Designing an antibody Fv against a GNAT family acetyltransferase

The site on this target, a GNAT family acetyltransferase from Roseateles toxinivorans, mixes two kinds of chemistry. Aromatic and aliphatic side chains on its helices and a loop lie close to charged groups and a partly polar strand. A binder has to cover the greasy surface while paying for any polar group it takes out of water.

Target sequence: MQIRRASASDLPPFVALQLAGWRLAYRDLLPASLLGPQLEQEKKAFWALRFAQQTENQLLAVVSEGGKCLGLVCAFRAAPVDGGCYIEHIYVAPEAHRRGLGRELMSYAVR

Starting Fv: VH: EVQLQQSGAELVKAGASVKLSCPASGLTYTDFYSHWVKQRPEQGLEWIGRIYLGGGYTKFDPKFQGKATITADTSSNTAYLQLSSLTSEDTAVYYCARELFGDMVYWGQGTTLTVSS VL: DIQMTQSSSSFSVSLGDRVTITCKATEDVKAYVAWYQQKPGSAPRLLISGATLLKTGVPSRFSGSGSGKDYTLSITSLQTEDVATYYCQQDLNSVYTFGGGTKLEIK

Structure prediction before any mutation:
Amino acid sequence: MQIRRASASDLPPFVALQLAGWRLAYRDLLPASLLGPQLEQEKKAFWALRFAQQTENQLLAVVSEGGKCLGLVCAFRAAPVDGGCYIEHIYVAPEAHRRGLGRELMSYAVR
Amino acid sequence: EVQLQQSGAELVKAGASVKLSCPASGLTYTDFYSHWVKQRPEQGLEWIGRIYLGGGYTKFDPKFQGKATITADTSSNTAYLQLSSLTSEDTAVYYCARELFGDMVYWGQGTTLTVSS
Amino acid sequence: DIQMTQSSSSFSVSLGDRVTITCKATEDVKAYVAWYQQKPGSAPRLLISGATLLKTGVPSRFSGSGSGKDYTLSITSLQTEDVATYYCQQDLNSVYTFGGGTKLEIK
Repeated sequence: MQIRRASASDLPPFVALQLAGWRLAYRDLLPASLLGPQLEQEKKAFWALRFAQQTENQLLAVVSEGGKCLGLVCAFRAAPVDGGCYIEHIYVAPEAHRRGLGRELMSYAVR
Repeated sequence: EVQLQQSGAELVKAGASVKLSCPASGLTYTDFYSHWVKQRPEQGLEWIGRIYLGGGYTKFDPKFQGKATITADTSSNTAYLQLSSLTSEDTAVYYCARELFGDMVYWGQGTTLTVSS
Repeated sequence: DIQMTQSSSSFSVSLGDRVTITCKATEDVKAYVAWYQQKPGSAPRLLISGATLLKTGVPSRFSGSGSGKDYTLSITSLQTEDVATYYCQQDLNSVYTFGGGTKLEIK
């Protein structure tokens, strides 16, 4: 299990992981149109912006195992108004749940 | 099918506290945020804050820090909004919304809060 | 704090009109803009996210555009069901701010 800052090469595998996880989890709960190609396009654009704009105050980190992406955290450090760390988004693939990876990503983000 | 069935209307005296609930059905996953939004009569929408259902982390608009507390119970799939030290300015409709895939997609019907003197 | 300003609080419109609603941010919000429709007595409905991305089930007569601080919602060939109040909303850095709303009224 490795946690590190994300790089541009992490974007495609993470988006694919998130979409597959959501489609599996929600295929019987949500309309198929919400899980279709528009979702993929929207999330690819969403994450591409965040991957391009990493700064000292904005952190993206991935957790992987054997080179396979299992999750990601997006955080803002030292927010100008309130200070401290603000977690914008955190995702762990369903097959990796119940292993404490969410807590590990959180611990990494607040360091 | 996702449904957010908010608690019923409240009439509460100034100075008291109130806790509004937003149980959801059709969501069995905790990767999403629950939001609360205020709308006073004849006024626009004001974001209060959100909670990450999987970890309990919250973020508030500064205007509501100290006024609002947001909590969730993942076992009952319910989000809560508590408002303290109520005044007439707190008279409003309060909406909960569930963020899905980064967007506030599902909204409750709203709970009307009336604060009496 | 990023504030969103909708310059018109209301428009008088006719069926079939092209309607343009504008929203101005106090800072560059990098297209982190959504548009909502709200009818009286109902919760808001998300129409557009990411400034331009039309949500599933929203009629194609709706479109969004803009960049930086300036964003626009357009409705071509206005229909009766489009009479509502429209809100812009930014979520840059996951702090959410709504505009004041623009109400459409039939002449």

Residues are numbered sequentially along each chain, not by an antibody numbering scheme. Every structure and outcome here is a computed prediction of the interface, and none is a laboratory measurement. Each variant is made from the running best and compared with it.

Variant 1. Introducing light-chain S94F is predicted to lower binding. The serine, in CDR-L3, only grazes target E88, and with phenylalanine the model cannot place the binder with confidence. A large nonpolar ring may fit poorly beside that carboxylate. Serine stays.

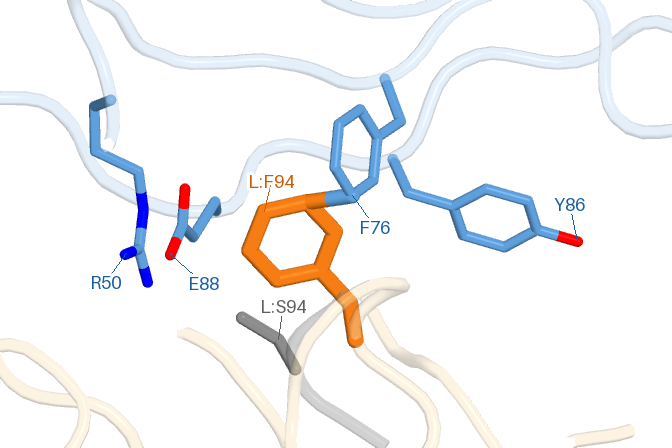
Light-chain S94F with target R50, F76, Y86 and E88, showing the old side chain in gray, the new one in orange and the target's residues in blue. Each close-up shows one of several predicted models, with close polar atoms joined by dashes; the text goes by what most predictions agree on, which may be fewer bonds.

Variant 2. The predicted grip of the light-chain S94D variant loosens. The light touch on target E88 again gives way to an uncertain pose. Aspartate is larger than serine and could also repel the glutamate, though no modelled contact confirms this. The starting design remains the running best.

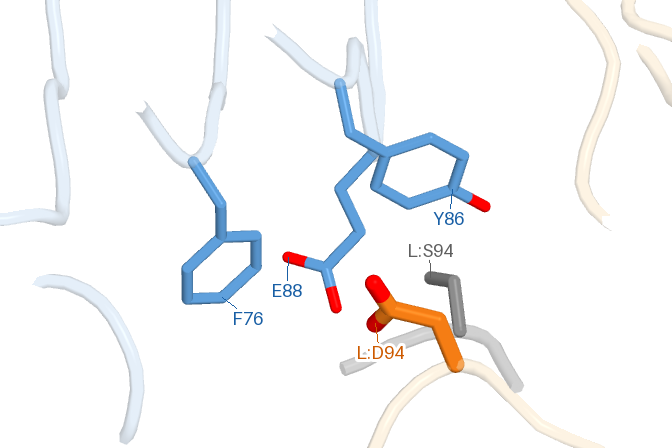
Light-chain S94D with target F76, Y86 and E88.

Variant 3. Carrying light-chain D91N, the binder is expected to attach less firmly. This CDR-L3 aspartate has no consistent contact with the target, and the amide version yields no reliable pose. Contacts do not explain the loss, although the charge might help shape the loop. The mutation is dropped.

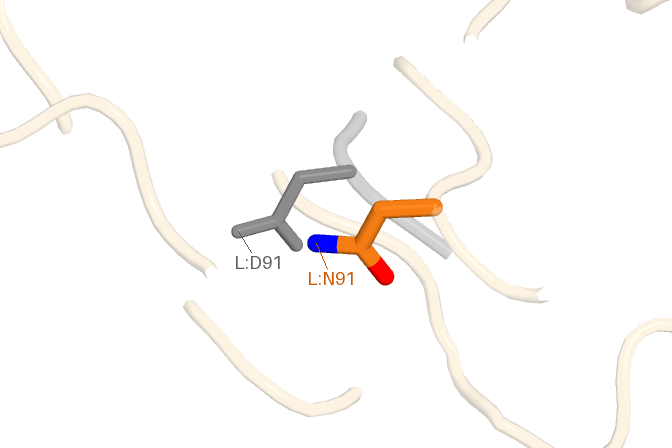
Light-chain D91N, with no target residue near enough to be drawn.

Variant 4. If the binder is given heavy-chain L100F, it is predicted to bind worse. The CDR-H3 leucine rests against L30 in a target loop, whereas the phenylalanine variant has no dependable placement. Both side chains are hydrophobic, so shape is the likelier problem: a flat, rigid ring may not fit where a branched chain does. Leucine is kept.

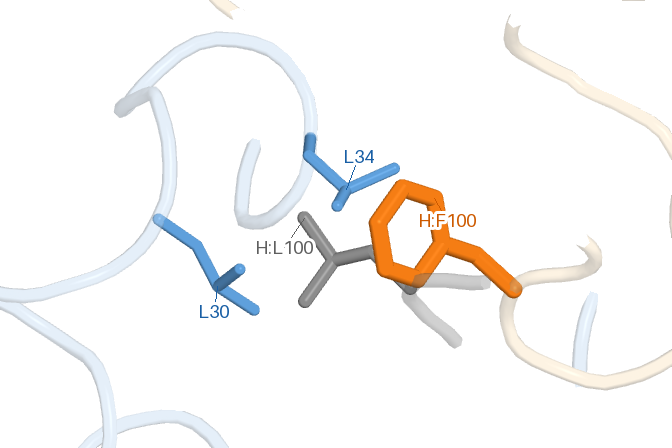
Heavy-chain L100F with target L30 and L34.

Variant 5. With light-chain Y32F, the modelled hold on the target tightens. The CDR-L1 tyrosine lies against target L49 and R50 and hydrogen-bonds to the arginine. Phenylalanine gives up R50 and sits against target F46 and L49, which suggests that this helical patch rewards a nonpolar ring more than a hydrogen bond.

Elsewhere, heavy-chain Y57 reaches target I87 and light-chain K30 reaches target L49, while heavy-chain F32 loses target W22. This variant becomes the running best.

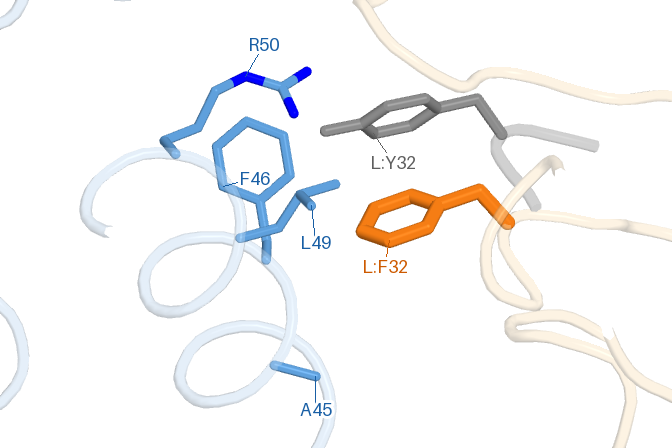
Light-chain Y32F with target A45, F46, L49 and R50.

Variant 6. Checked in silico, heavy-chain L100K looks like a large downgrade. Leucine's contact with target L30 is replaced by a complex the model cannot settle on. Lysine would bring a charge to a greasy spot, and together with the phenylalanine result this suggests that both shape and hydrophobicity matter here. Leucine stays.

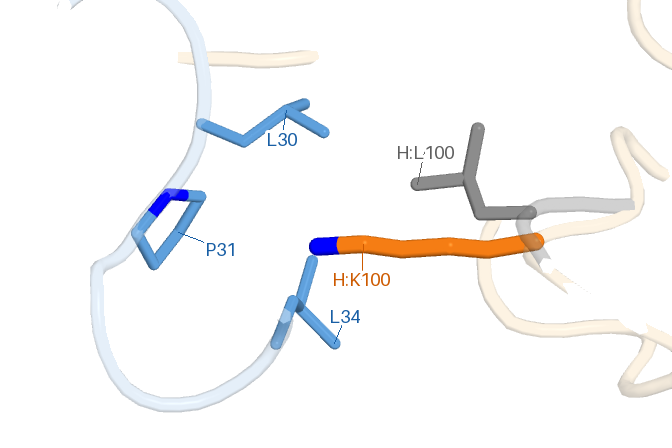
Heavy-chain L100K, laid onto the earlier design's pose, with target L30, P31 and L34.

Variant 7. Introducing light-chain L92H lowers predicted binding. The CDR-L3 leucine only brushes target L49 and R50, while the histidine variant makes a backbone hydrogen bond to R50. Such a bond does not require a histidine side chain, and the more polar ring may be a poorer neighbour for target L49. The mutation is set aside.

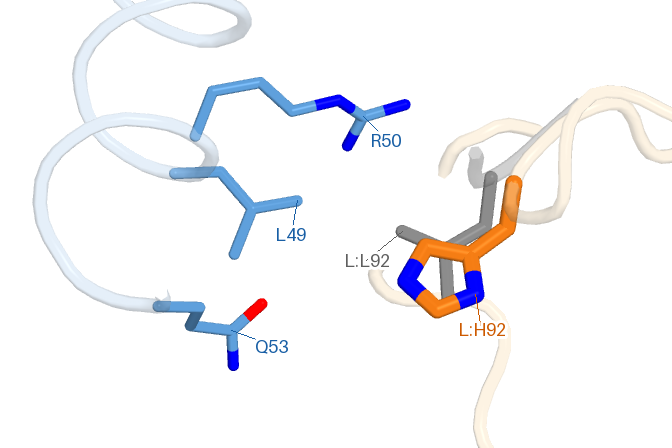
Light-chain L92H with target L49, R50 and Q53.

Variant 8. The computed grip of the light-chain S94N variant loosens. In the current running best, the serine nestles against target Y86 and E88, with backbone hydrogen bonds to both and a further hydrogen bond to E88. Asparagine still touches and bonds to E88, but loses Y86 and the backbone bonds. Even a modest, polar enlargement seems to disturb the fit, so serine is retained.

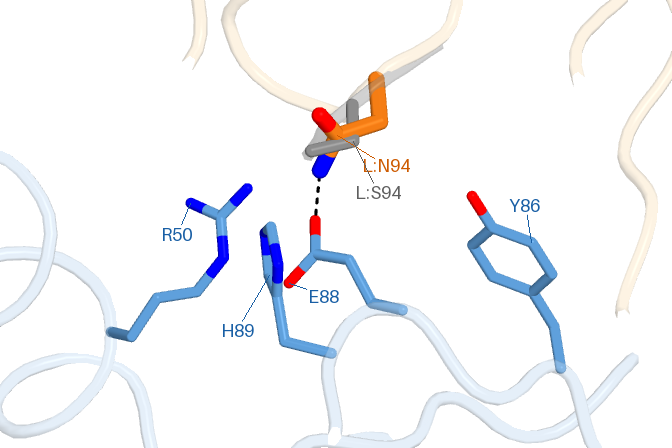
Light-chain S94N with target R50, Y86, E88 and H89.

Variant 9. Carrying heavy-chain Y57F, the binder is predicted to attach more firmly. This CDR-H2 ring lies against target I87 and M106 both before and after the mutation. The tyrosine hydroxyl has no evident partner on the target, so removing it plausibly makes the ring cheaper to bury. Light-chain L92 also gains a backbone hydrogen bond to target R50, with its leucine intact. The mutation joins light-chain Y32F in the running best.

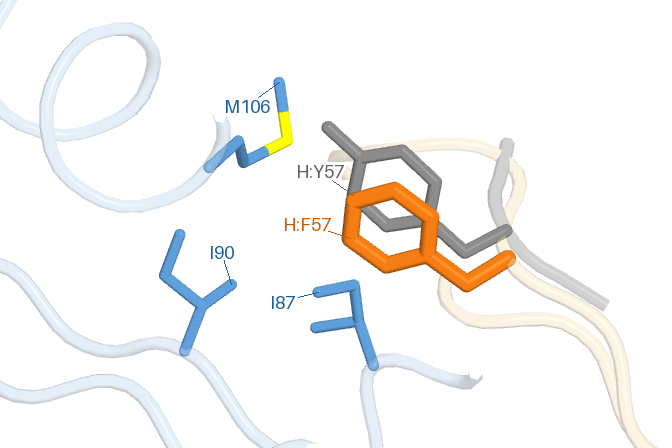
Heavy-chain Y57F with target I87, I90 and M106.

Variant 10. Given light-chain K55R, the binder is expected to bind about as well as before. The CDR-L2 lysine forms a salt bridge with target E42 and a hydrogen bond to target Q38, and arginine keeps only the salt bridge. Meanwhile, heavy-chain Y29 meets target L29, and light-chain S94 gains a backbone hydrogen bond to target Y86. Either positive side chain appears to serve, and with no clear gain the lysine stays.

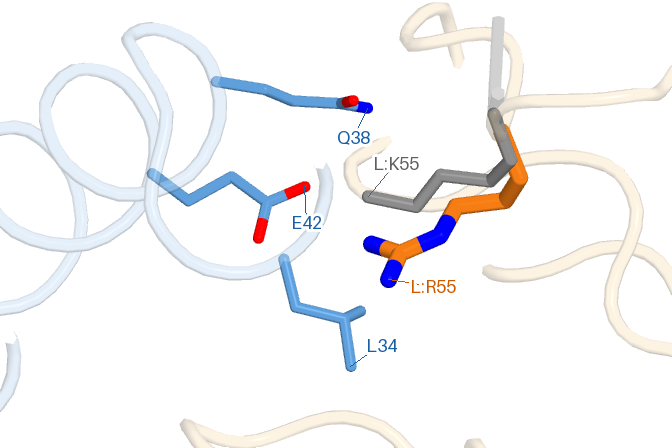
Light-chain K55R with target L34, Q38 and E42.

Variant 11. With heavy-chain Y33T, the predicted hold loosens sharply. The CDR-H1 tyrosine leans on target H89 and hydrogen-bonds both to it and to the backbone of target E88. Threonine also has a hydroxyl but is probably too short to reach, and it makes no lasting contact. Light-chain K55 loses its bond to target Q38, and light-chain T56 comes away from target S33. The tyrosine is kept.

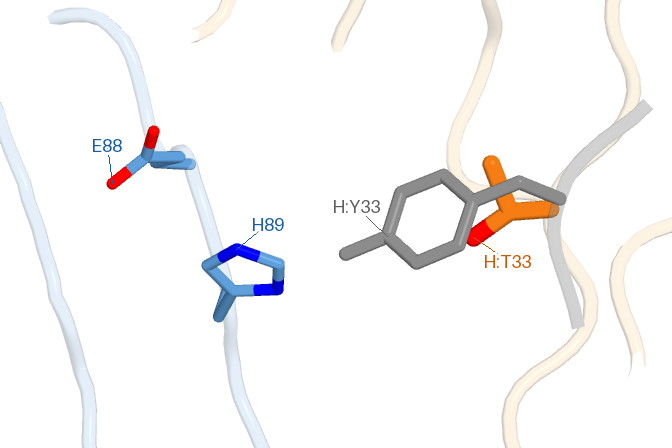
Heavy-chain Y33T with target E88 and H89.

Variant 12. In the computed comparison, light-chain S94Y looks like a major downgrade. Serine touches and hydrogen-bonds to target E88, while tyrosine leaves the binder without a trustworthy pose. Keeping a hydroxyl is not enough, presumably because the ring carrying it needs too much room. The running best is unchanged.

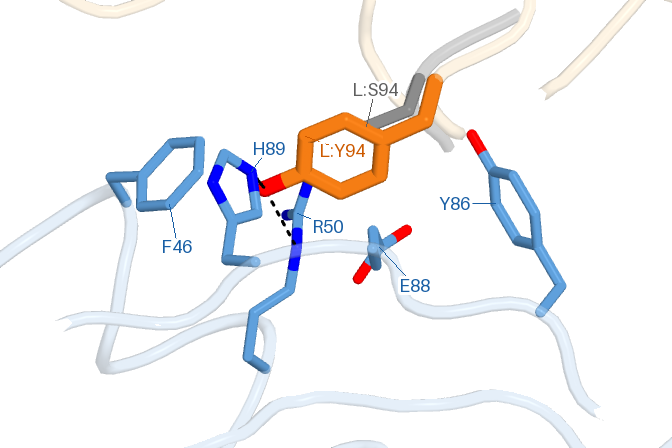
Light-chain S94Y with target F46, R50, Y86, E88 and H89.

Variant 13. Introducing heavy-chain R50I is predicted to lower binding greatly. This CDR-H2 arginine hydrogen-bonds to target Y86 and the backbone of target E88. Isoleucine, short and without a side-chain donor, makes no stable contact.

Light-chain T56 shifts from target S33 to L34, light-chain K55 loses its bond to target Q38, and heavy-chain F32 leaves target Y26. These scattered changes suggest that the arginine helps position the whole Fv, and it is retained.

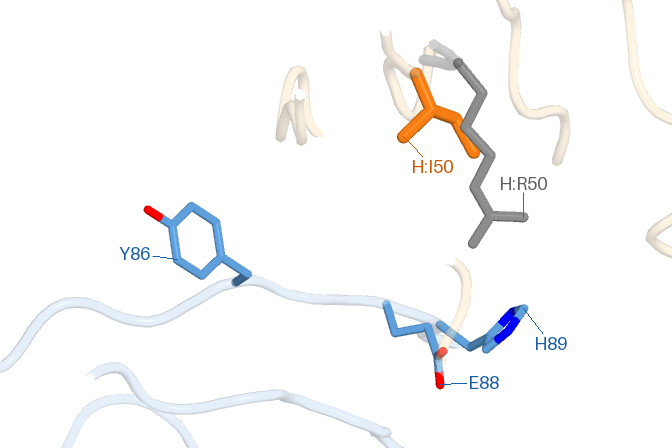
Heavy-chain R50I with target Y86, E88 and H89.

Variant 14. The modelled grip of the light-chain S94D variant, now built on the current running best, loosens again. Serine's contact and hydrogen bond with target E88 disappear, and aspartate rests against target Y86 instead. Charge repulsion may contribute, but neutral replacements also fare worse, so size is the simplest shared explanation. Serine stays.

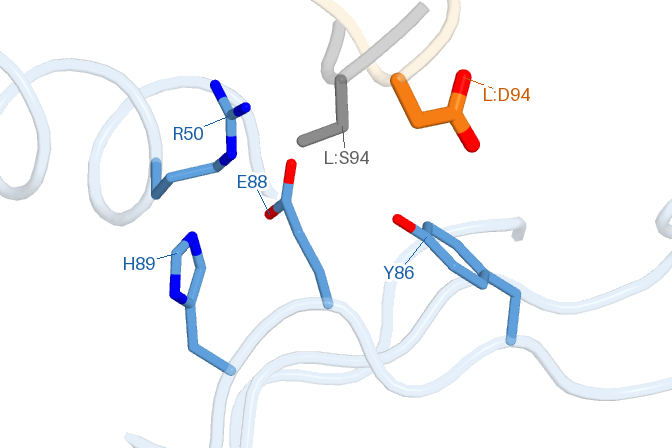
Light-chain S94D with target R50, Y86, E88 and H89.

Variant 15. Carrying heavy-chain Y29F, the binder is expected to attach more firmly. The CDR-H1 tyrosine contacts target Y26, and phenylalanine keeps that contact while adding target L30. Without its hydroxyl, the ring probably settles more easily against the leucine. Light-chain S94 also regains a backbone hydrogen bond to target Y86. This variant becomes the running best.

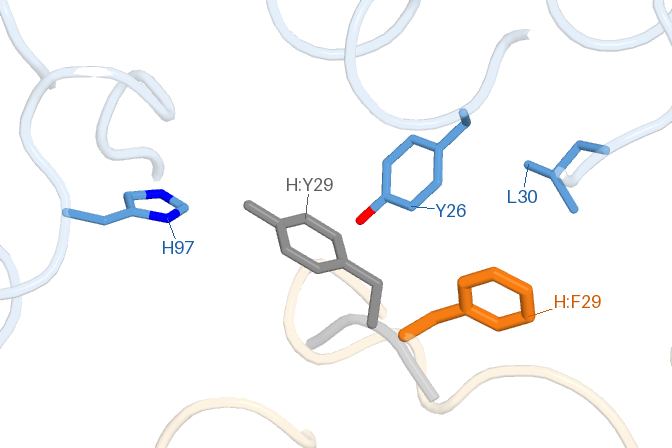
Heavy-chain Y29F with target Y26, L30 and H97.

Variant 16. If the binder is given heavy-chain D103L, it is predicted to bind better. The CDR-H3 aspartate puts a negative charge close to target E42, whereas leucine is neutral and scarcely touches it. The benefit therefore probably comes from relieving repulsion more than from packing by the leucine. Light-chain F32 adds target A45 and light-chain L92 adds target L49, although light-chain S94 loses its backbone bond to target Y86. The mutation is carried forward.

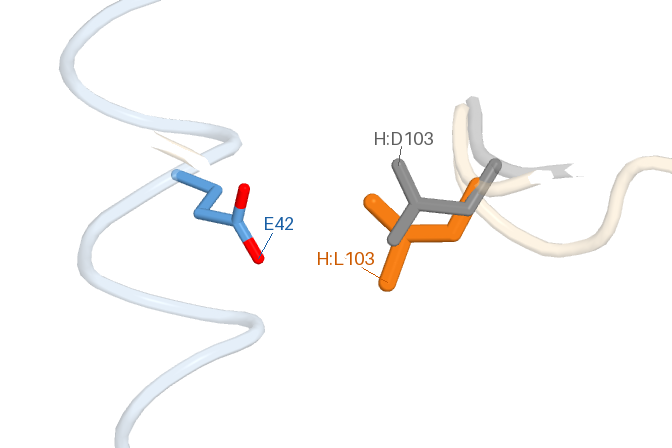
Heavy-chain D103L with target E42.

The best design overall combines heavy-chain Y29F/Y57F/D103L with light-chain Y32F. It is predicted to bind far better than the starting Fv, and its interface is modelled with confidence.

Final Fv: VH: EVQLQQSGAELVKAGASVKLSCPASGLTFTDFYSHWVKQRPEQGLEWIGRIYLGGGFTKFDPKFQGKATITADTSSNTAYLQLSSLTSEDTAVYYCARELFGLMVYWGQGTTLTVSS VL: DIQMTQSSSSFSVSLGDRVTITCKATEDVKAFVAWYQQKPGSAPRLLISGATLLKTGVPSRFSGSGSGKDYTLSITSLQTEDVATYYCQQDLNSVYTFGGGTKLEIK

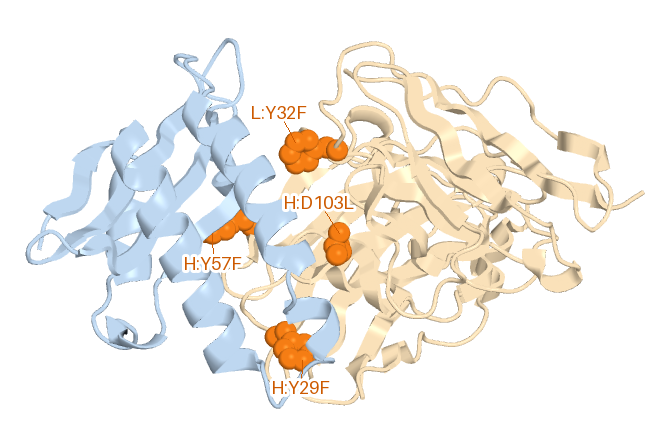
The whole final complex, with the target in pale blue, the binder in pale orange and the side chains that differ from the start as orange spheres.

On the target's greasy patches, the predictions favor phenylalanine over tyrosine: at heavy-chain 29 against target Y26 and L30, at heavy-chain 57 against target I87 and M106, and at light-chain 32 against target A45, F46 and L49. They prefer leucine to a ring or a charge at heavy-chain 100, and to histidine at light-chain 92. Heavy-chain F101, never varied, sits among target W22, Y26, L30, L35 and L39 and appears to be a central anchor.

Along the target strand from Y86 to H89, they favor hydrogen-bonding side chains of the right length: tyrosine at heavy-chain 33, arginine at heavy-chain 50 and a small serine at light-chain 94. Near target E42, they favor lysine or arginine at light-chain 55 and an uncharged residue at heavy-chain 103, where only leucine is tested.

The changes to avoid, by these predictions, are enlarging light-chain S94, shortening the side chains that bond to the target strand, and placing an acid beside target E42. Light-chain D91 is also best left in place, even though it makes no regular contact with the target.